# Recognizing an acidic surface on a MIP18 family-like domain

A surface that mixes carboxylates with exposed rings makes conflicting demands. The carboxylates need water or polar partners, while the rings offer nonpolar area to bury. This site on a MIP18 family-like domain-containing protein from Rhodobacterales has both, with glutamate-bearing helices beside a loop of tyrosine, proline and acidic residues. An 87-residue minibinder meets it with two helices and their connecting loop.

Target: MTDSDAPVEGTPLIKPSSTDHPLHEAIVEACRSVYDPEIPVNIYDLGLIYTIDINEENAVHVIMSLTAPGCPVAGEMPGWVADAIEPLPGVKQVDVDLAWEPPWGMEMMSDEARLELGFM

Starting binder: SNRALRIRFIMGLFKGLRKDVTKAMYEHMRKHGGKPISSEMAKEINKVFADFLVDALENVEKLSEKELEKRRDEAREKLKAIFKKYQ

All structures and effects on binding here are a prediction model's presumably reasonable guesses, not measurements. Each mutant is made from, and compared with, the incumbent, the best design so far. Changes are always in the binder.

## L53F

L53, on binder helix 2, rests against target E29 and A30. Replacing it with phenylalanine is predicted to be harmful. The mutant has no reliably modelled pose; one possibility is that the rigid ring fits poorly against the target helix.

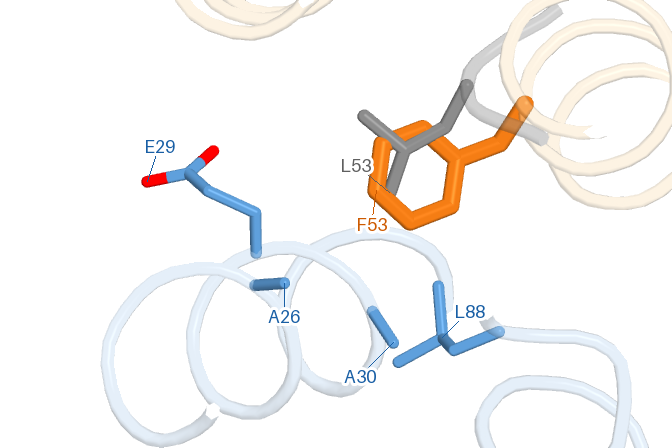
L53F near target A26, E29, A30 and L88, with the old side chain gray, the new one orange and target residues blue. The close-ups each come from a single predicted structure, whose polar contacts are dashed; the text counts only contacts that most of the models share.

## M11Y

M11, on binder helix 1, lies against target E25 and E29. Tyrosine here has a strongly positive predicted effect, and the mutant becomes the incumbent. Y11 touches the same glutamates, so new partners do not explain the gain. Its broad, rigid ring may cover their methylene groups better than flexible methionine does.

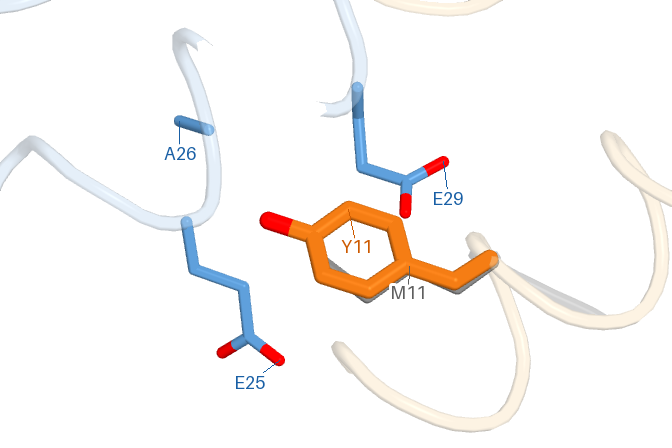
M11Y beside target E25, A26 and E29.

## M25H+Y26M

Farther along helix 1, M25 contacts target Y35 and P40, and Y26 also meets P40. The paired change is predicted to be helpful and is carried forward. H25 sits against target P37 and P40 and hydrogen-bonds to the P37 backbone, while M26 keeps P40 and reaches target L117. Either the polar contact or the added nonpolar one could be responsible.

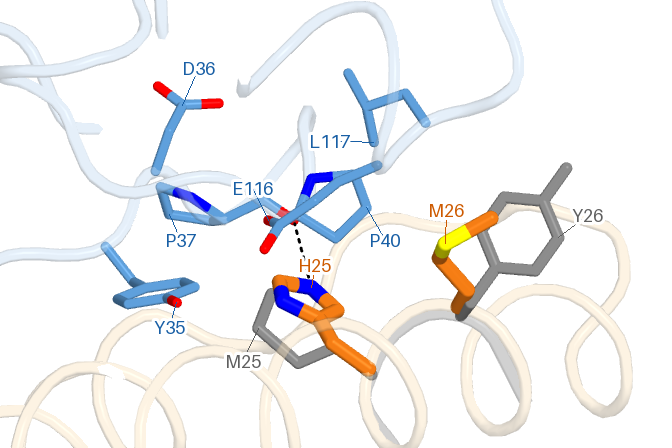
M25H+Y26M with target Y35, P37, P40 and L117.

## R18V+K43G

Binder R18 forms a salt bridge with target E29 and lies against R32 despite their like charge. Binder K43 pairs with target E76 and rests on W80. The predicted effect of replacing both is strongly negative, and no dependable pose emerges. Lost charge pairing is a likely cause, and glycine may also loosen helix 2.

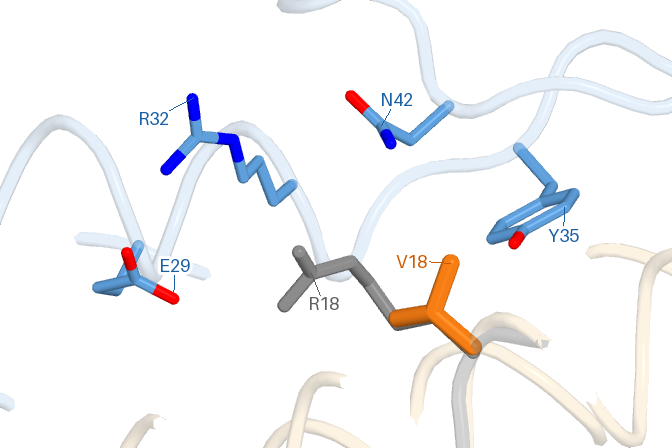
R18V, laid onto the earlier design's pose, near target E29, R32, Y35 and N42.

## L53N

Asparagine replaces the leucine that contacts target E29 and A30. This is predicted to be very harmful. The binder cannot be placed with confidence, but a polar amide would plausibly shed water here without finding a partner in return.

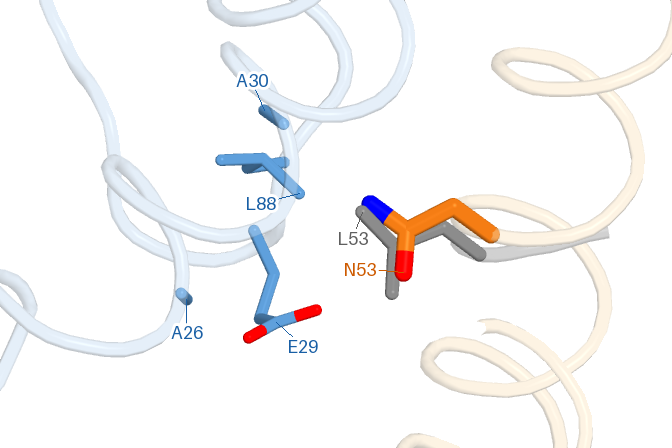
L53N beside target A26, E29, A30 and L88.

## Y11S

In the incumbent, Y11 leans on target E29. Shortening it to serine has a large negative predicted effect. S11 only grazes E29, which suggests that the position needs side-chain bulk and that a hydroxyl alone cannot substitute.

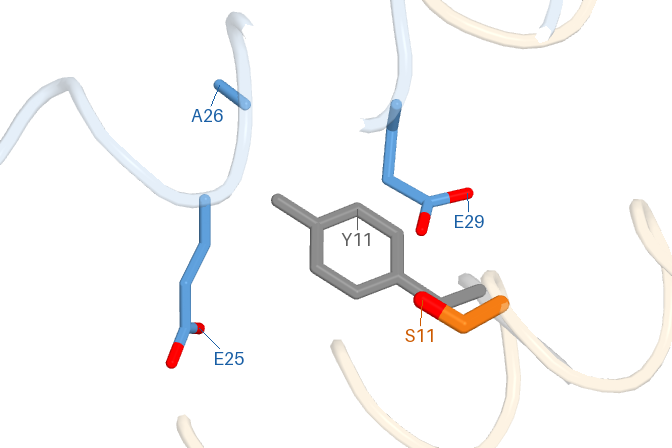
Y11S with target E25, A26 and E29.

## K15Y+M29R

On helix 1, K15 makes a salt bridge with target E112, and M29 just brushes target E38 and P40. Together the changes are predicted to be very harmful. Y15 lies against E112 and hydrogen-bonds to it, while R29 bonds to the E38 backbone. These contacts may not repay the lost ion pair, although neither change is tested alone.

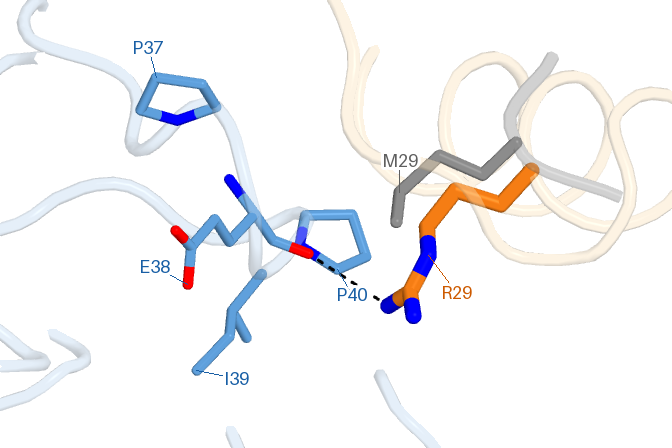
M29R beside target P37, E38, I39 and P40.

## H25R

Binder H25 touches target P37 and P40 and hydrogen-bonds to the P37 backbone. With arginine in its place, the predicted effect is strongly negative. R25 bonds to the backbone of target D36 and P37 and still meets P40, but no longer nestles against P37. Binder S39 also loses its hydrogen bond to target E76, so the longer side chain may be shifting the interface.

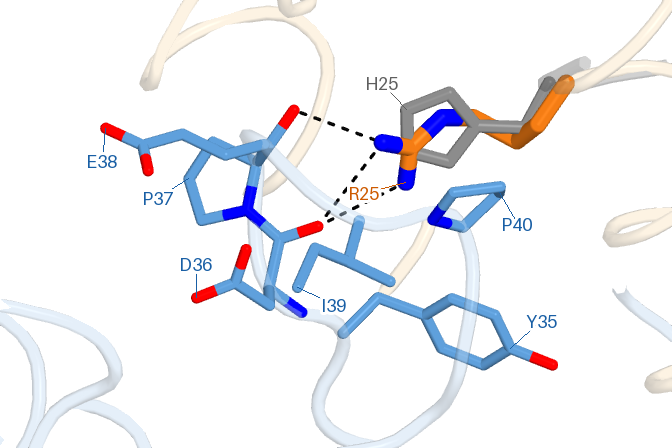
H25R along the target loop from Y35 to P40.

## R18K+E58A

Binder R18 pairs with target E29 and lies along R32, while E58, on helix 2, contacts target P89. This combination is predicted to be very harmful. K18 pairs with target D45 and E112 instead and meets Y35, still near the charge of R32. A58 scarcely reaches P89, and binder T22 loses its bond to the target P40 backbone. Positive charge alone may not replace arginine's reach and flat guanidinium, though E58A could share the blame.

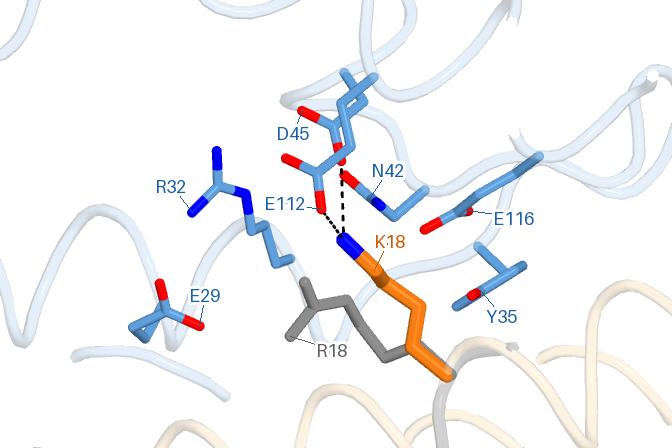
R18K among target E29, R32, Y35, D45 and E112.

## F49N

F49, on binder helix 2, sits against target S33 and Y35. Asparagine is predicted to be helpful here, and this mutant takes over as incumbent. N49 keeps only the S33 contact, while binder Y11 regains its contact with target E25. The contacts give no clear explanation; a smaller, polar group may let the helices settle more comfortably.

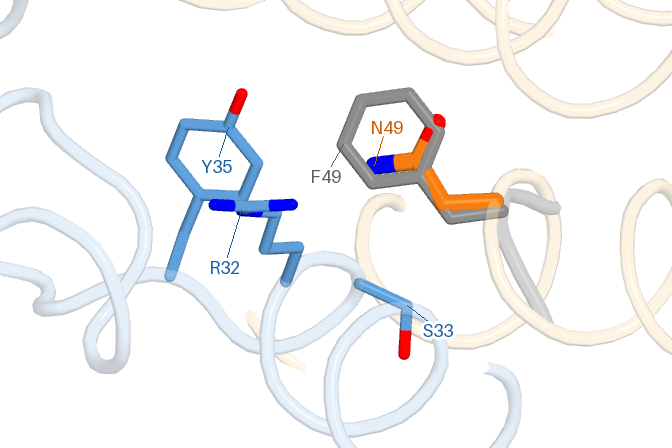
F49N next to target R32, S33 and Y35.

## R8A+R18V

On helix 1, R8 forms a salt bridge with target E25. R18 does so with target E29 and also contacts R32 and Y35. Removing both arginines has a strongly negative predicted effect. A8 makes no consistent contact, while V18 retains the R32 contact and a backbone hydrogen bond to Y35. The lost pairing with the acidic helix probably matters, but the cost cannot be divided between the changes.

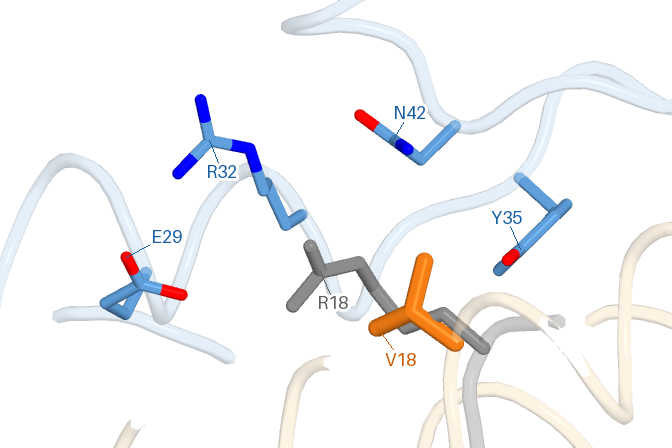
R18V with target E29, R32, Y35 and N42.

## Y11D+I37M

Binder Y11 now covers target E25 and E29 and hydrogen-bonds to the A26 backbone. I37, in the binder's loop, touches target P37 and bonds to it backbone to backbone. The pair of changes is predicted to be very harmful. M37 preserves the loop contacts, whereas D11 puts a carboxylate near both glutamates. Repulsion and loss of the ring are thus the likelier causes.

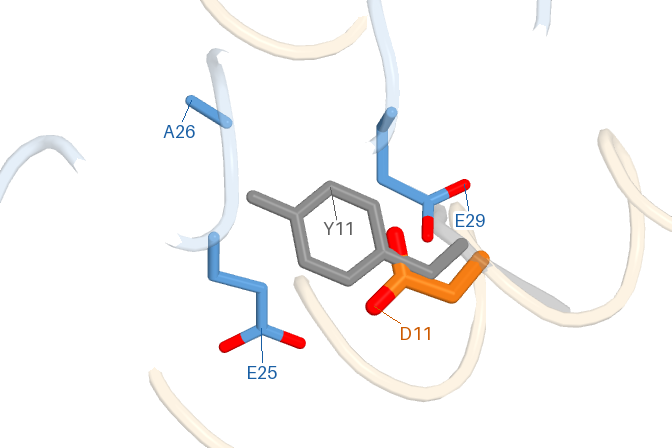
Y11D near target E25, A26 and E29.

## Y11L+H25M

Leucine replaces Y11, which contacts target E25, A26 and E29, and methionine replaces H25, which touches target P37 and P40. The exchange is predicted to be harmless but offers no clear gain, so the incumbent stays. L11 still covers the glutamates, and M25 lies on target Y35 and P40. Both positions seem to accept other sizeable, uncharged side chains, unless opposing effects cancel.

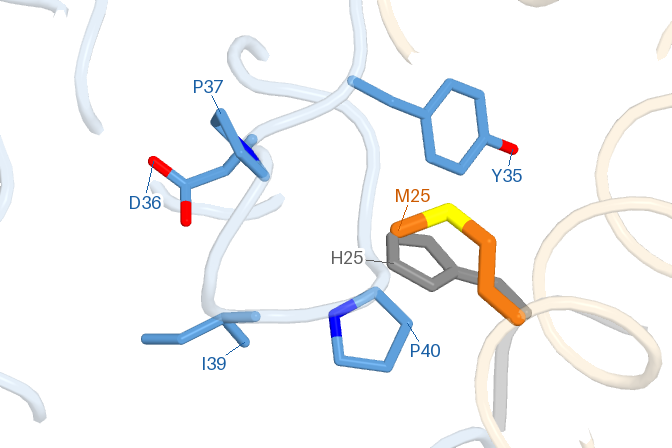
H25M beside target Y35, P37 and P40.

## A42W+N46V

On helix 2, A42 rests on target W80, and N46 touches target V34 and hydrogen-bonds to the Y35 backbone. The predicted effect of the two changes is strongly negative. W42 spreads over target Y35, P37 and W80, while V46 keeps V34 but lacks the hydrogen bond. Binder H25, M29 and I37 each lose an interaction with the target loop. The indole may wedge the partners apart, and the missing amide may add to the cost.

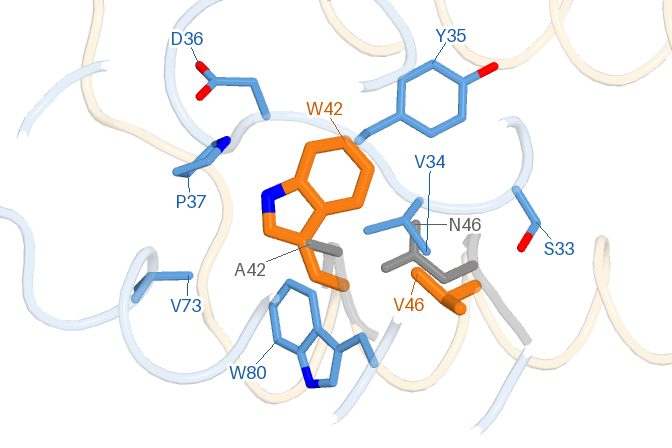
A42W+N46V among target V34, Y35, P37 and W80.

## V21L

V21, on helix 1, contacts target Y35. Leucine is predicted to be essentially neutral and is not retained. L21 meets the same ring, suggesting room for an extra carbon but little reward for it.

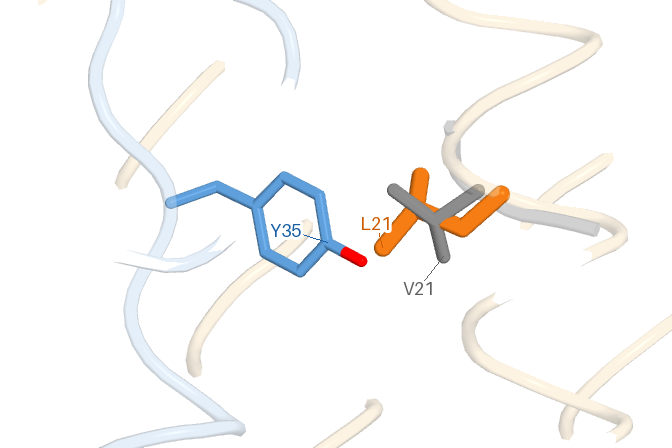
V21L beside target Y35.

## L53W

Tryptophan takes the place of L53, opposite target E29 and A30. The change is predicted to be very harmful, leaving the binder's placement uncertain. Taken with phenylalanine and asparagine, it suggests a position that needs both modest size and nonpolar character.

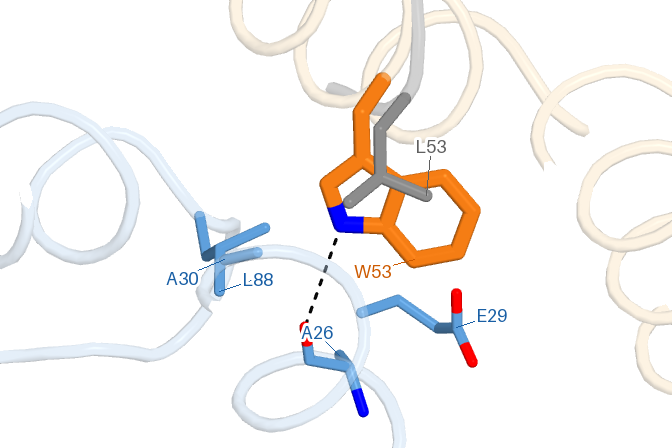
L53W near target A26, E29, A30 and L88.

## K19R

K19, on helix 1, makes only glancing contact with target E112 and E116. Arginine leaves predicted binding about the same, and the incumbent stands. R19 forms salt bridges with both glutamates, but the cost of displacing water and fixing a flexible side chain may offset them.

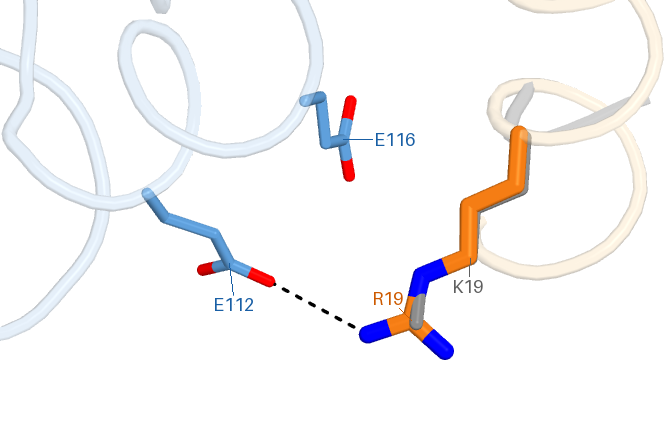
K19R with target E112 and E116.

## M11Y+M25H+Y26M+F49N

The last incumbent carries these four changes and is the best design overall. It is predicted to bind far better than the start, with a confidently modelled interface.

Final binder: SNRALRIRFIYGLFKGLRKDVTKAHMEHMRKHGGKPISSEMAKEINKVNADFLVDALENVEKLSEKELEKRRDEAREKLKAIFKKYQ

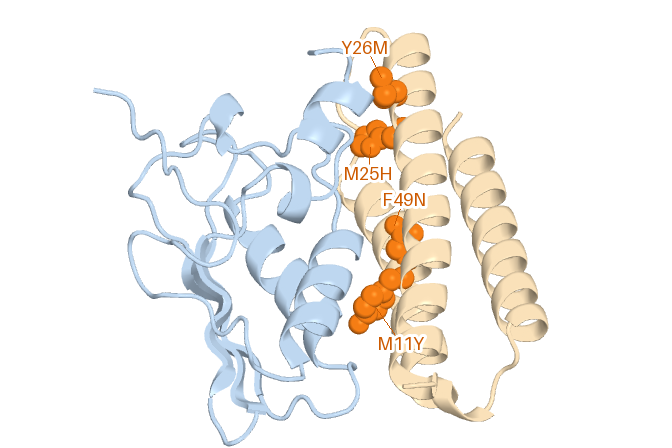
The whole final complex, with the target pale blue, the binder pale orange and side chains that differ from the start as orange spheres.

Along the target helix bearing E25 and E29, the predictions favor a substantial uncharged side chain at binder position 11, tyrosine or possibly leucine, and disfavor small or acidic ones. At position 53 they favor leucine over aromatic rings or an amide. They also favor keeping binder R8, K15, R18 and K43 opposite target E25, E112, E29 and E76, respectively, although that evidence comes entirely from paired changes.

Around the target loop from Y35 to P40, the favored binder has histidine or perhaps methionine at 25, rather than arginine, and methionine at 26. It keeps small A42 together with hydrogen-bonding N46, and has asparagine rather than phenylalanine at 49. Positions 19 and 21 tolerate conservative changes. Throughout, the predictions favor preserving close fit and existing charge pairs over adding hydrogen bonds or bulk at their expense.